Mutating a minibinder against streptomycin adenylyltransferase

The binder covers a mixed surface on streptomycin adenylyltransferase from Eubacteriales: a strand running into a hydrophobic loop, neighbouring loops with polar and charged side chains, and a helical face with several acidic residues. All structures and binding effects here are a prediction model's presumably reasonable guesses, not measurements.

Target sequence: MRTYDAIEKVSQVIIKDGICEAILVKGSIGRGDDDEFSDVDMYIVVTNENRESFLERRLEYLGNYLPLIYAEQVNFVAEQIVAIYNNGLHFDLYTVTADTMPHTDKAKIIYDPSGKFADYAAELKTVTKEELADCFNDSLYNFVEADGAYRRMNYPWASRIMDNSIAESAKLLRYLYDKDYAYLGLKKINEVIPEEQFIWLTEASANLNKEGFSKANGYIIKILEFVIGNMEDDVKCLFNLKFFEWMKVNLNTTLFT

Starting binder, 63 residues: MEYSAAGYTFRDEEELEAFLASRPDRLGRRLAKRLAKARAEGDEKEIAYLKEEIYKYLRFWAM

Co-folded model of the target and the binder:
Amino acid sequence: MRTYDAIEKVSQVIIKDGICEAILVKGSIGRGDDDEFSDVDMYIVVTNENRESFLERRLEYLGNYLPLIYAEQVNFVAEQIVAIYNNGLHFDLYTVTADTMPHTDKAKIIYDPSGKFADYAAELKTVTKEELADCFNDSLYNFVEADGAYRRMNYPWASRIMDNSIAESAKLLRYLYDKDYAYLGLKKINEVIPEEQFIWLTEASANLNKEGFSKANGYIIKILEFVIGNMEDDVKCLFNLKFFEWMKVNLNTTLFT
Amino acid sequence: MEYSAAGYTFRDEEELEAFLASRPDRLGRRLAKRLAKARAEGDEKEIAYLKEEIYKYLRFWAM
């Protein structure tokens, strides 16, 4: 599998140079739900003394697997190279210190000879009830904006607006089945929610066009009704249900759903 | 601490927060609110979580 081949080749050359303290992999490989399409999210733990030397050689290290076709330097979560190999593999190479290694997800330890990460544990943070309420209520607001855009015959804009509601409703659905990873929304959602709810998302997405718009809205409404029926009471009480009922019967693009 | 991703550069968290707060989309503005709250409370766990969400926002949602 290309992911594990890349991990082995890149990690071996870095280890051989002796400039890292540890190597961890996060993402689907770190969670254990990886497949042949997975990215690599590799974290190289360095000392402050070795940091600049490692940063200068990142592209060299990455090149020990296959030639890169794309490379972008990022410094947001950590110093990062966003790479794509000529075989299509996405490889994110992060540079961290032991103190800055983010514990935001499960990880697989590739190399840790001194045991600095022997007690590594993900410090997962479930989306808050306020964020869930924002997802629900903003998805309703989008119906109003999209209805106006659709009535003005701006069909691409109407579809763009409701695509955001699909993303918001996906986060709500995911919360019901995959609470700790609800923030991932649509990412691999077909692997974590039942087929029936995934079909609703698929049908909504497929009908975001001029001819299908009301049908798409009908599927999003179906998802939101399912969420209302299955959501915890202390979250549901924050949903603007009066607005939900109003928009279902007052907007042109929802009248026959 | 400088942030750079997806064609954006911010000198510090204050500039990042101001950018998010000025976004025309509700998602960007919600991220600003959460970041401001997390910073005010010193919630380092939430800040780490938000950095990953904001990175994805900048890369895939902000246009």

Each variant is compared with its parent, the best design so far, and its mutations are dropped unless I say they are kept.

R30→Y with E52→Q is expected to weaken binding greatly. In binder helix 2, R30 forms salt bridges with target D134, D138 and E168, while tyrosine reaches only D134. In helix 3, Q52 keeps the hydrogen bond to target T104 but loses the bridge to K26 and contact with V77. Lost charge pairing is the likely cost, though the two sites cannot be separated.

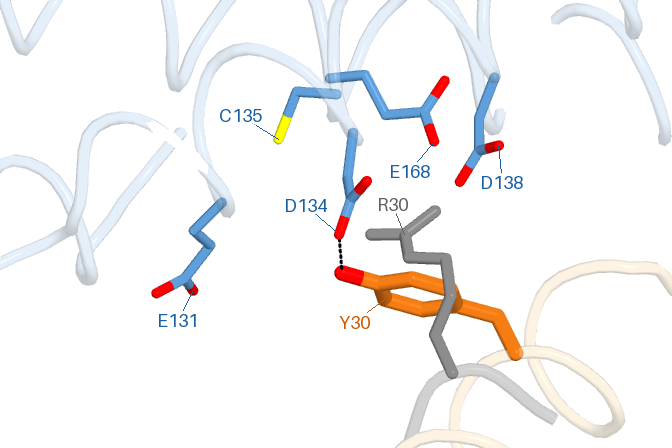
Binder R30→Y near target D134, D138 and E168, with the old side chain gray, the new one orange and target residues blue. In every panel, a dashed line is a polar contact in that particular model; only those that persist from model to model count as bonds in the text.

M1→R with A48→Q leaves the binder's predicted hold about as it was. The N-terminal arginine adds a hydrogen bond to the backbone of target F76, and position 48 in helix 3 still only grazes the target around T104. A bond from a mobile chain end may be worth little.

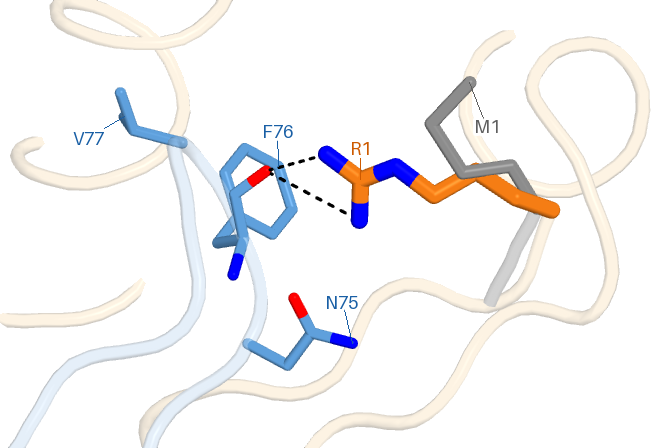
Binder M1→R near target N75, F76 and V77.

Taken together, K51→A and Y55→F, both in helix 3, appear to disfavor binding in the model. Position 51 stays marginal and F55 still rests on target V74 and F76, but binder E52 loses contact with target V77. These small shifts do not clearly explain the result.

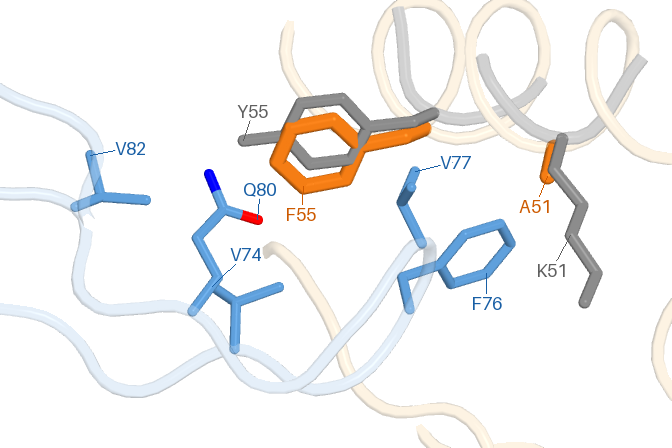
Binder Y55→F and K51→A near target V74, F76, V77 and Q80.

S4→N with F10→T, in the first and second strands, is expected to weaken binding sharply. Position 4 loses its backbone pairing with target N75. Although T10 gains a hydrogen bond to the backbone of target F76, binder Y3 and A5 both come off that residue, suggesting that the small sheet has shifted.

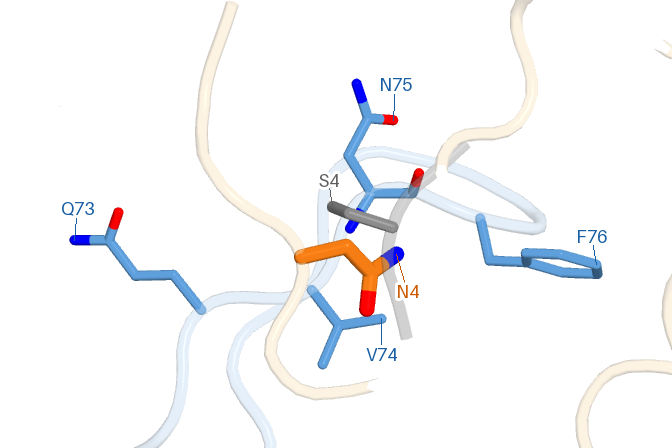
Binder S4→N near target Q73, V74, N75 and F76.

A6→H with E46→W leaves the modelled hold looser than the parent's. Loop position 6 only brushes target E72 either way. In helix 3, tryptophan still lies against target K125 but cannot replace the glutamate's salt bridge, a plausible cost. Elsewhere, binder R34 gains a bridge to target D134 and binder R59 loses one to target E72.

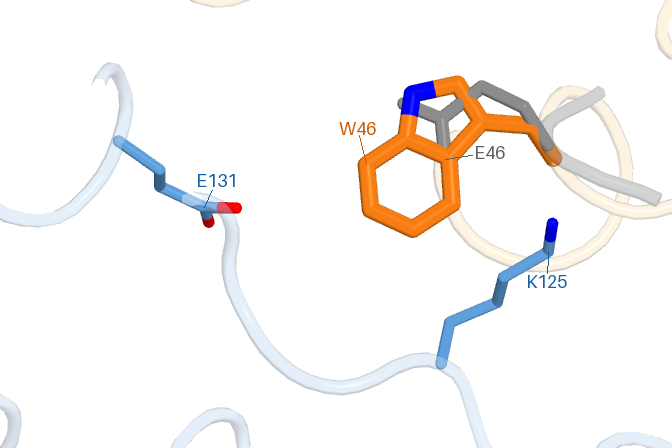
Binder E46→W near target K125 and E131.

As a pair, S4→L and K45→R appear roughly neutral for predicted binding. Leucine preserves the backbone pairing with target N75, which needs no serine hydroxyl. R45 in helix 3 stays against target E123 and adds hydrogen bonds to the backbone there and at L124, with no evident benefit.

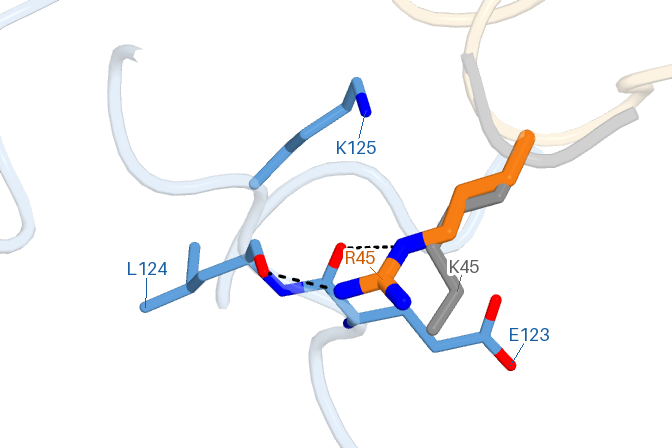
Binder K45→R near target E123, L124 and K125.

Y49→H is expected to improve binding. The helix 3 tyrosine lies against target K125 and Y183, whereas histidine nestles among T104, L124 and K125 and hydrogen bonds to the E123 backbone. The smaller polar ring probably fits this loop better. As the only mutation, H49 earns the credit, and it is kept.

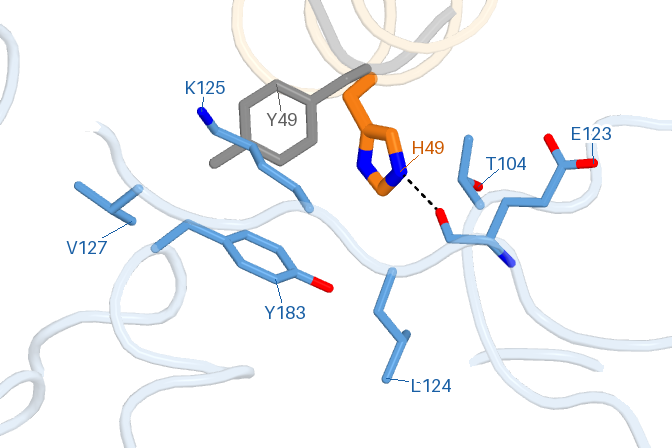
Binder Y49→H near target T104, E123, L124, K125 and Y183.

S4→N with K56→D leaves the predicted hold tighter, and both are kept. This time N4 retains the backbone pairing with target N75, adding hydrogen bonds to Q73 and contact with V74. In helix 3, K56 has no stable partner, while aspartate pairs with target K187. Binder R59 loses its bridge to target E72. Either mutation could drive the gain, which hints that F10→T was the trouble in the earlier N4 variant.

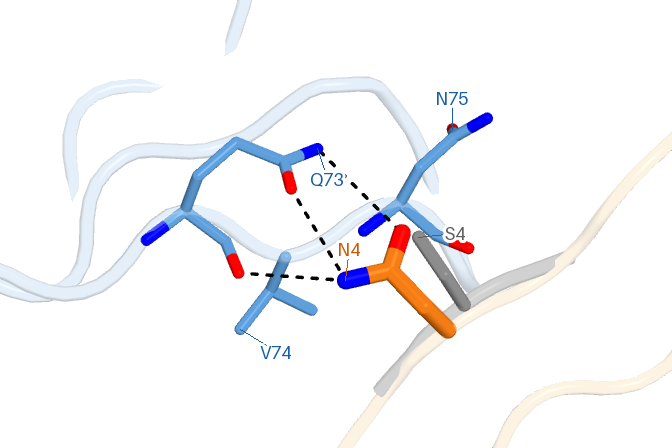
Binder S4→N near target Q73, V74 and N75.

In combination, E46→W and A48→Y appear to disfavor computed binding. Y48 reaches target P102, but W46 again gives up the salt bridge to target K125, even though binder D43 picks one up. Both W46 variants fall behind their parents, which points toward the tryptophan without isolating it.

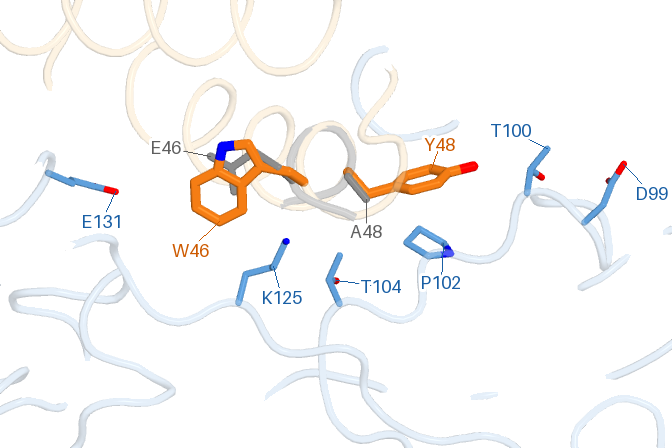
Binder E46→W and A48→Y near target P102, T104, K125 and E131.

E2→A with Y55→P is expected to weaken binding severely. Near the N-terminus, position 2 loses its backbone hydrogen bond to target N75. Y55 covers target V74, F76 and V77 and hydrogen bonds to Q80, while proline keeps only F76. Proline probably also distorts helix 3, since binder E52 and L58 lose their contacts with that target loop.

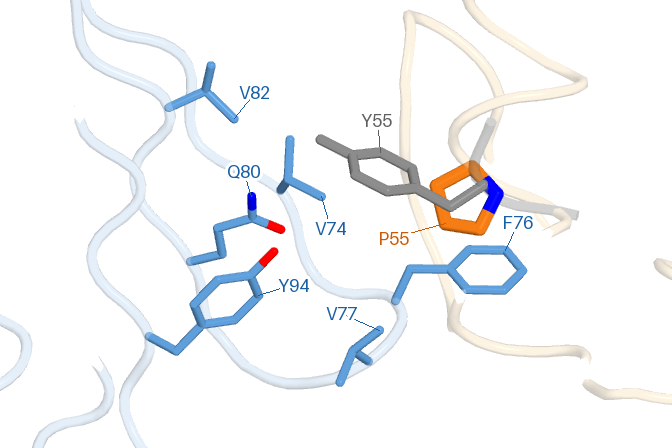
Binder Y55→P near target V74, F76, V77 and Q80.

K45→H with L58→F loosens the modelled hold. H45 stays on target E123 and adds a hydrogen bond to its backbone, and F58 in helix 3 meets target F76 just as leucine does. The contacts offer no explanation, though the larger ring may crowd its neighbours.

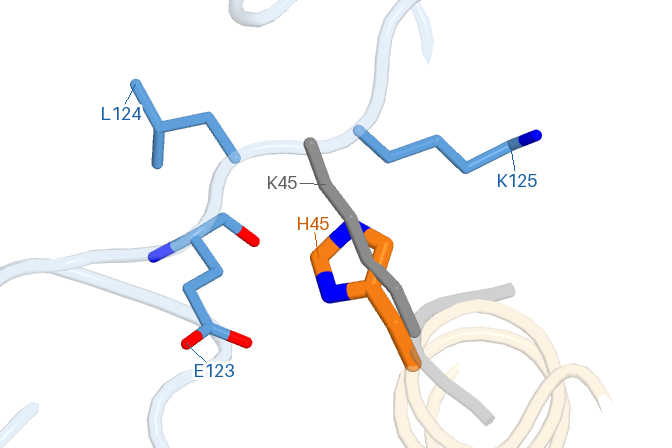
Binder K45→H near target E123, L124 and K125.

Taken together, L16→I and W61→S appear to favor binding in the model, and both are kept. Position 16 in helix 1 touches target F76 before and after. Near the C-terminus, W61 contacts target A167 and L186 and makes a backbone hydrogen bond to R160, whereas serine merely skims R160. The gain comes despite lost contacts, so its cause is unclear.

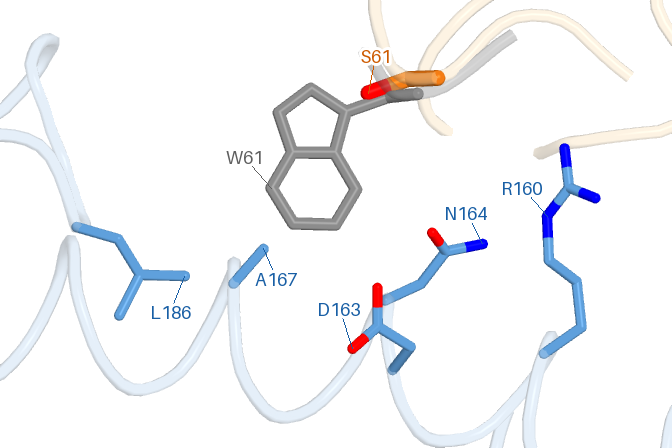
Binder W61→S near target R160, A167 and L186.

I16→R with M63→I is expected to weaken binding greatly. R16 still meets target F76, but a charge is presumably costly among the hydrophobic side chains there. At the C-terminus, isoleucine keeps methionine's contact with target W157 and loses R160. Binder N4 also loses a hydrogen bond to target Q73.

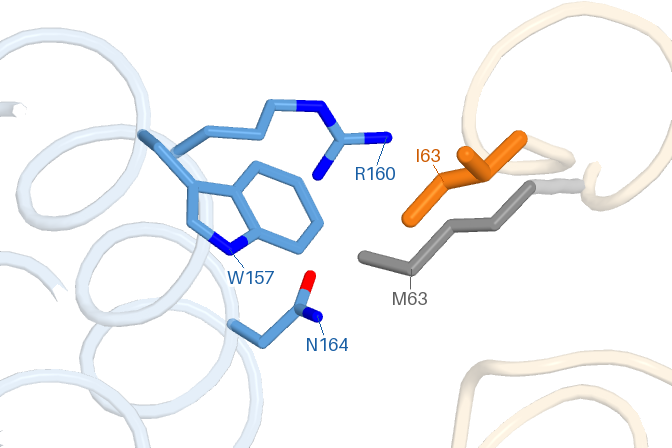
Binder M63→I near target W157, R160 and N164.

K45→I with A48→Q leaves the computed hold essentially unchanged. I45 stays on target E123 and trades a hydrogen bond to the L124 backbone for contact with K125, while Q48 reaches target P102. Both positions seem tolerant.

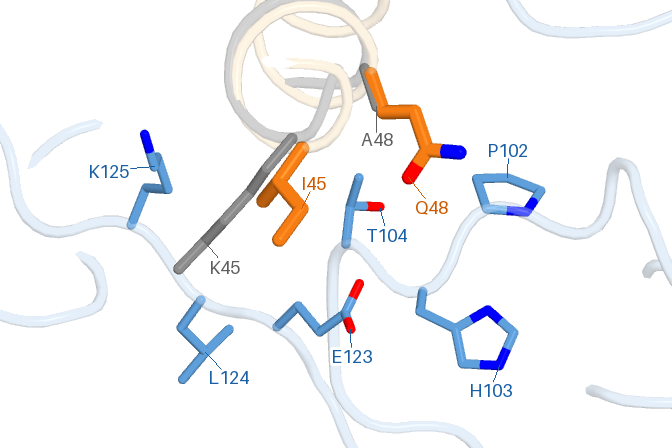
Binder K45→I and A48→Q near target P102, E123, L124 and K125.

As a pair, H49→Y and K51→M appear to disfavor predicted binding. Tyrosine regains target Y183 and hydrogen bonds to the backbone of T104 and E123 through K125, and M51 settles against target F76. The extra contacts do not account for the decline, but it agrees with the earlier single mutation favoring histidine.

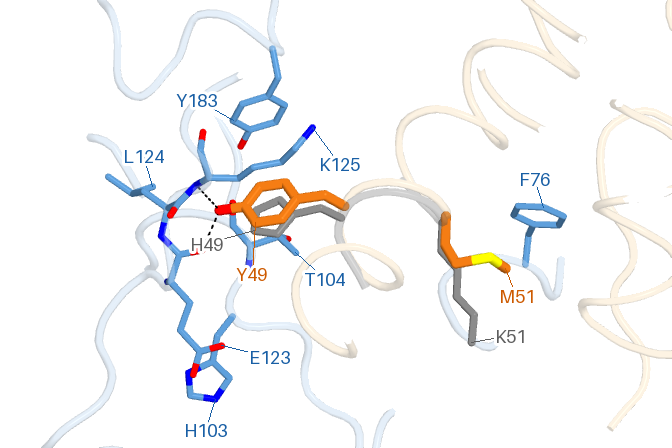
Binder H49→Y and K51→M near target F76, T104, E123, K125 and Y183.

K45→G with D56→Q is expected to leave binding about as is. Glycine gives up target E123 and L124, and glutamine loses the bridge to K187. New salt bridges from binder D43 to target K125 and binder R59 to target E72 may compensate, so D56 looks dispensable in this setting.

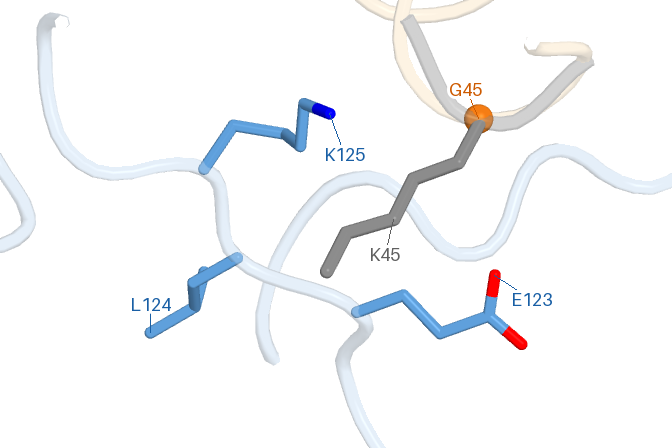
Binder K45→G near target E123, L124 and K125.

K45→R with M63→L leaves the predicted hold much as it was. Arginine stays on target E123 without the hydrogen bond to L124, and leucine loses target W157 and only brushes R160. Those terminal contacts seem to matter little, making I16→R the likelier culprit in its pairing with M63→I.

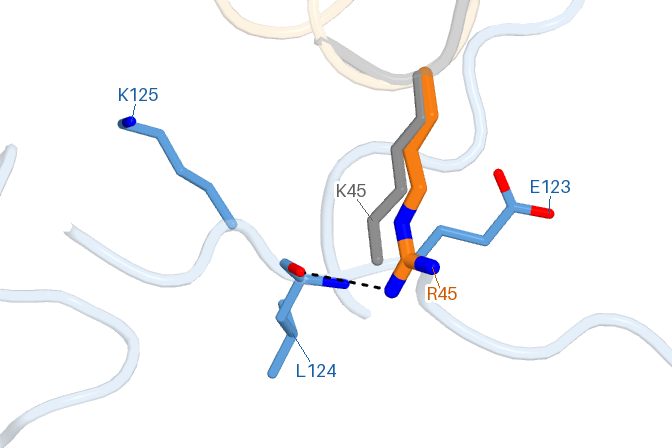
Binder K45→R near target E123, L124 and K125.

The best design overall carries S4→N, L16→I, Y49→H, K56→D and W61→S. It is predicted to bind far better than the start, with a confidently modelled interface.

Final sequence: MEYNAAGYTFRDEEEIEAFLASRPDRLGRRLAKRLAKARAEGDEKEIAHLKEEIYDYLRFSAM

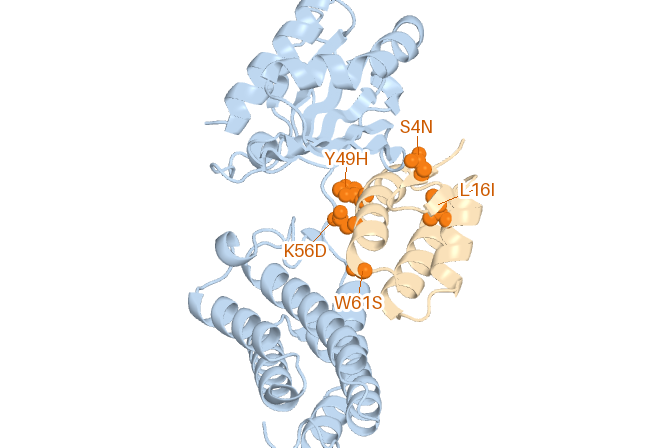
The whole final complex, with the target pale blue, the binder pale orange and side chains that differ from the start as orange spheres.

The predictions favor a binder that surrounds target F76 with hydrophobic side chains, here Y3, A5, F10, I16, I54, Y55 and L58. Beside that cluster, binder position 4 should keep its backbone pairing with target N75, where asparagine can add hydrogen bonds. Histidine over tyrosine at binder position 49 is the one preference shown by a single mutation.

They also favor matching charges: binder R26, R30 and R34 facing target E131, D134, D138 and E168, and binder E46 and E52 facing target K125 and K26. Binder position 45 accepts varied side chains, and 48, 56 and 63 show some latitude. Judging from paired mutations, avoid neutralizing R30 and E52 together, tryptophan at 46, proline at 55, and polar or charged residues at 10 and 16. Extra contacts alone are a poor guide to stronger predicted binding.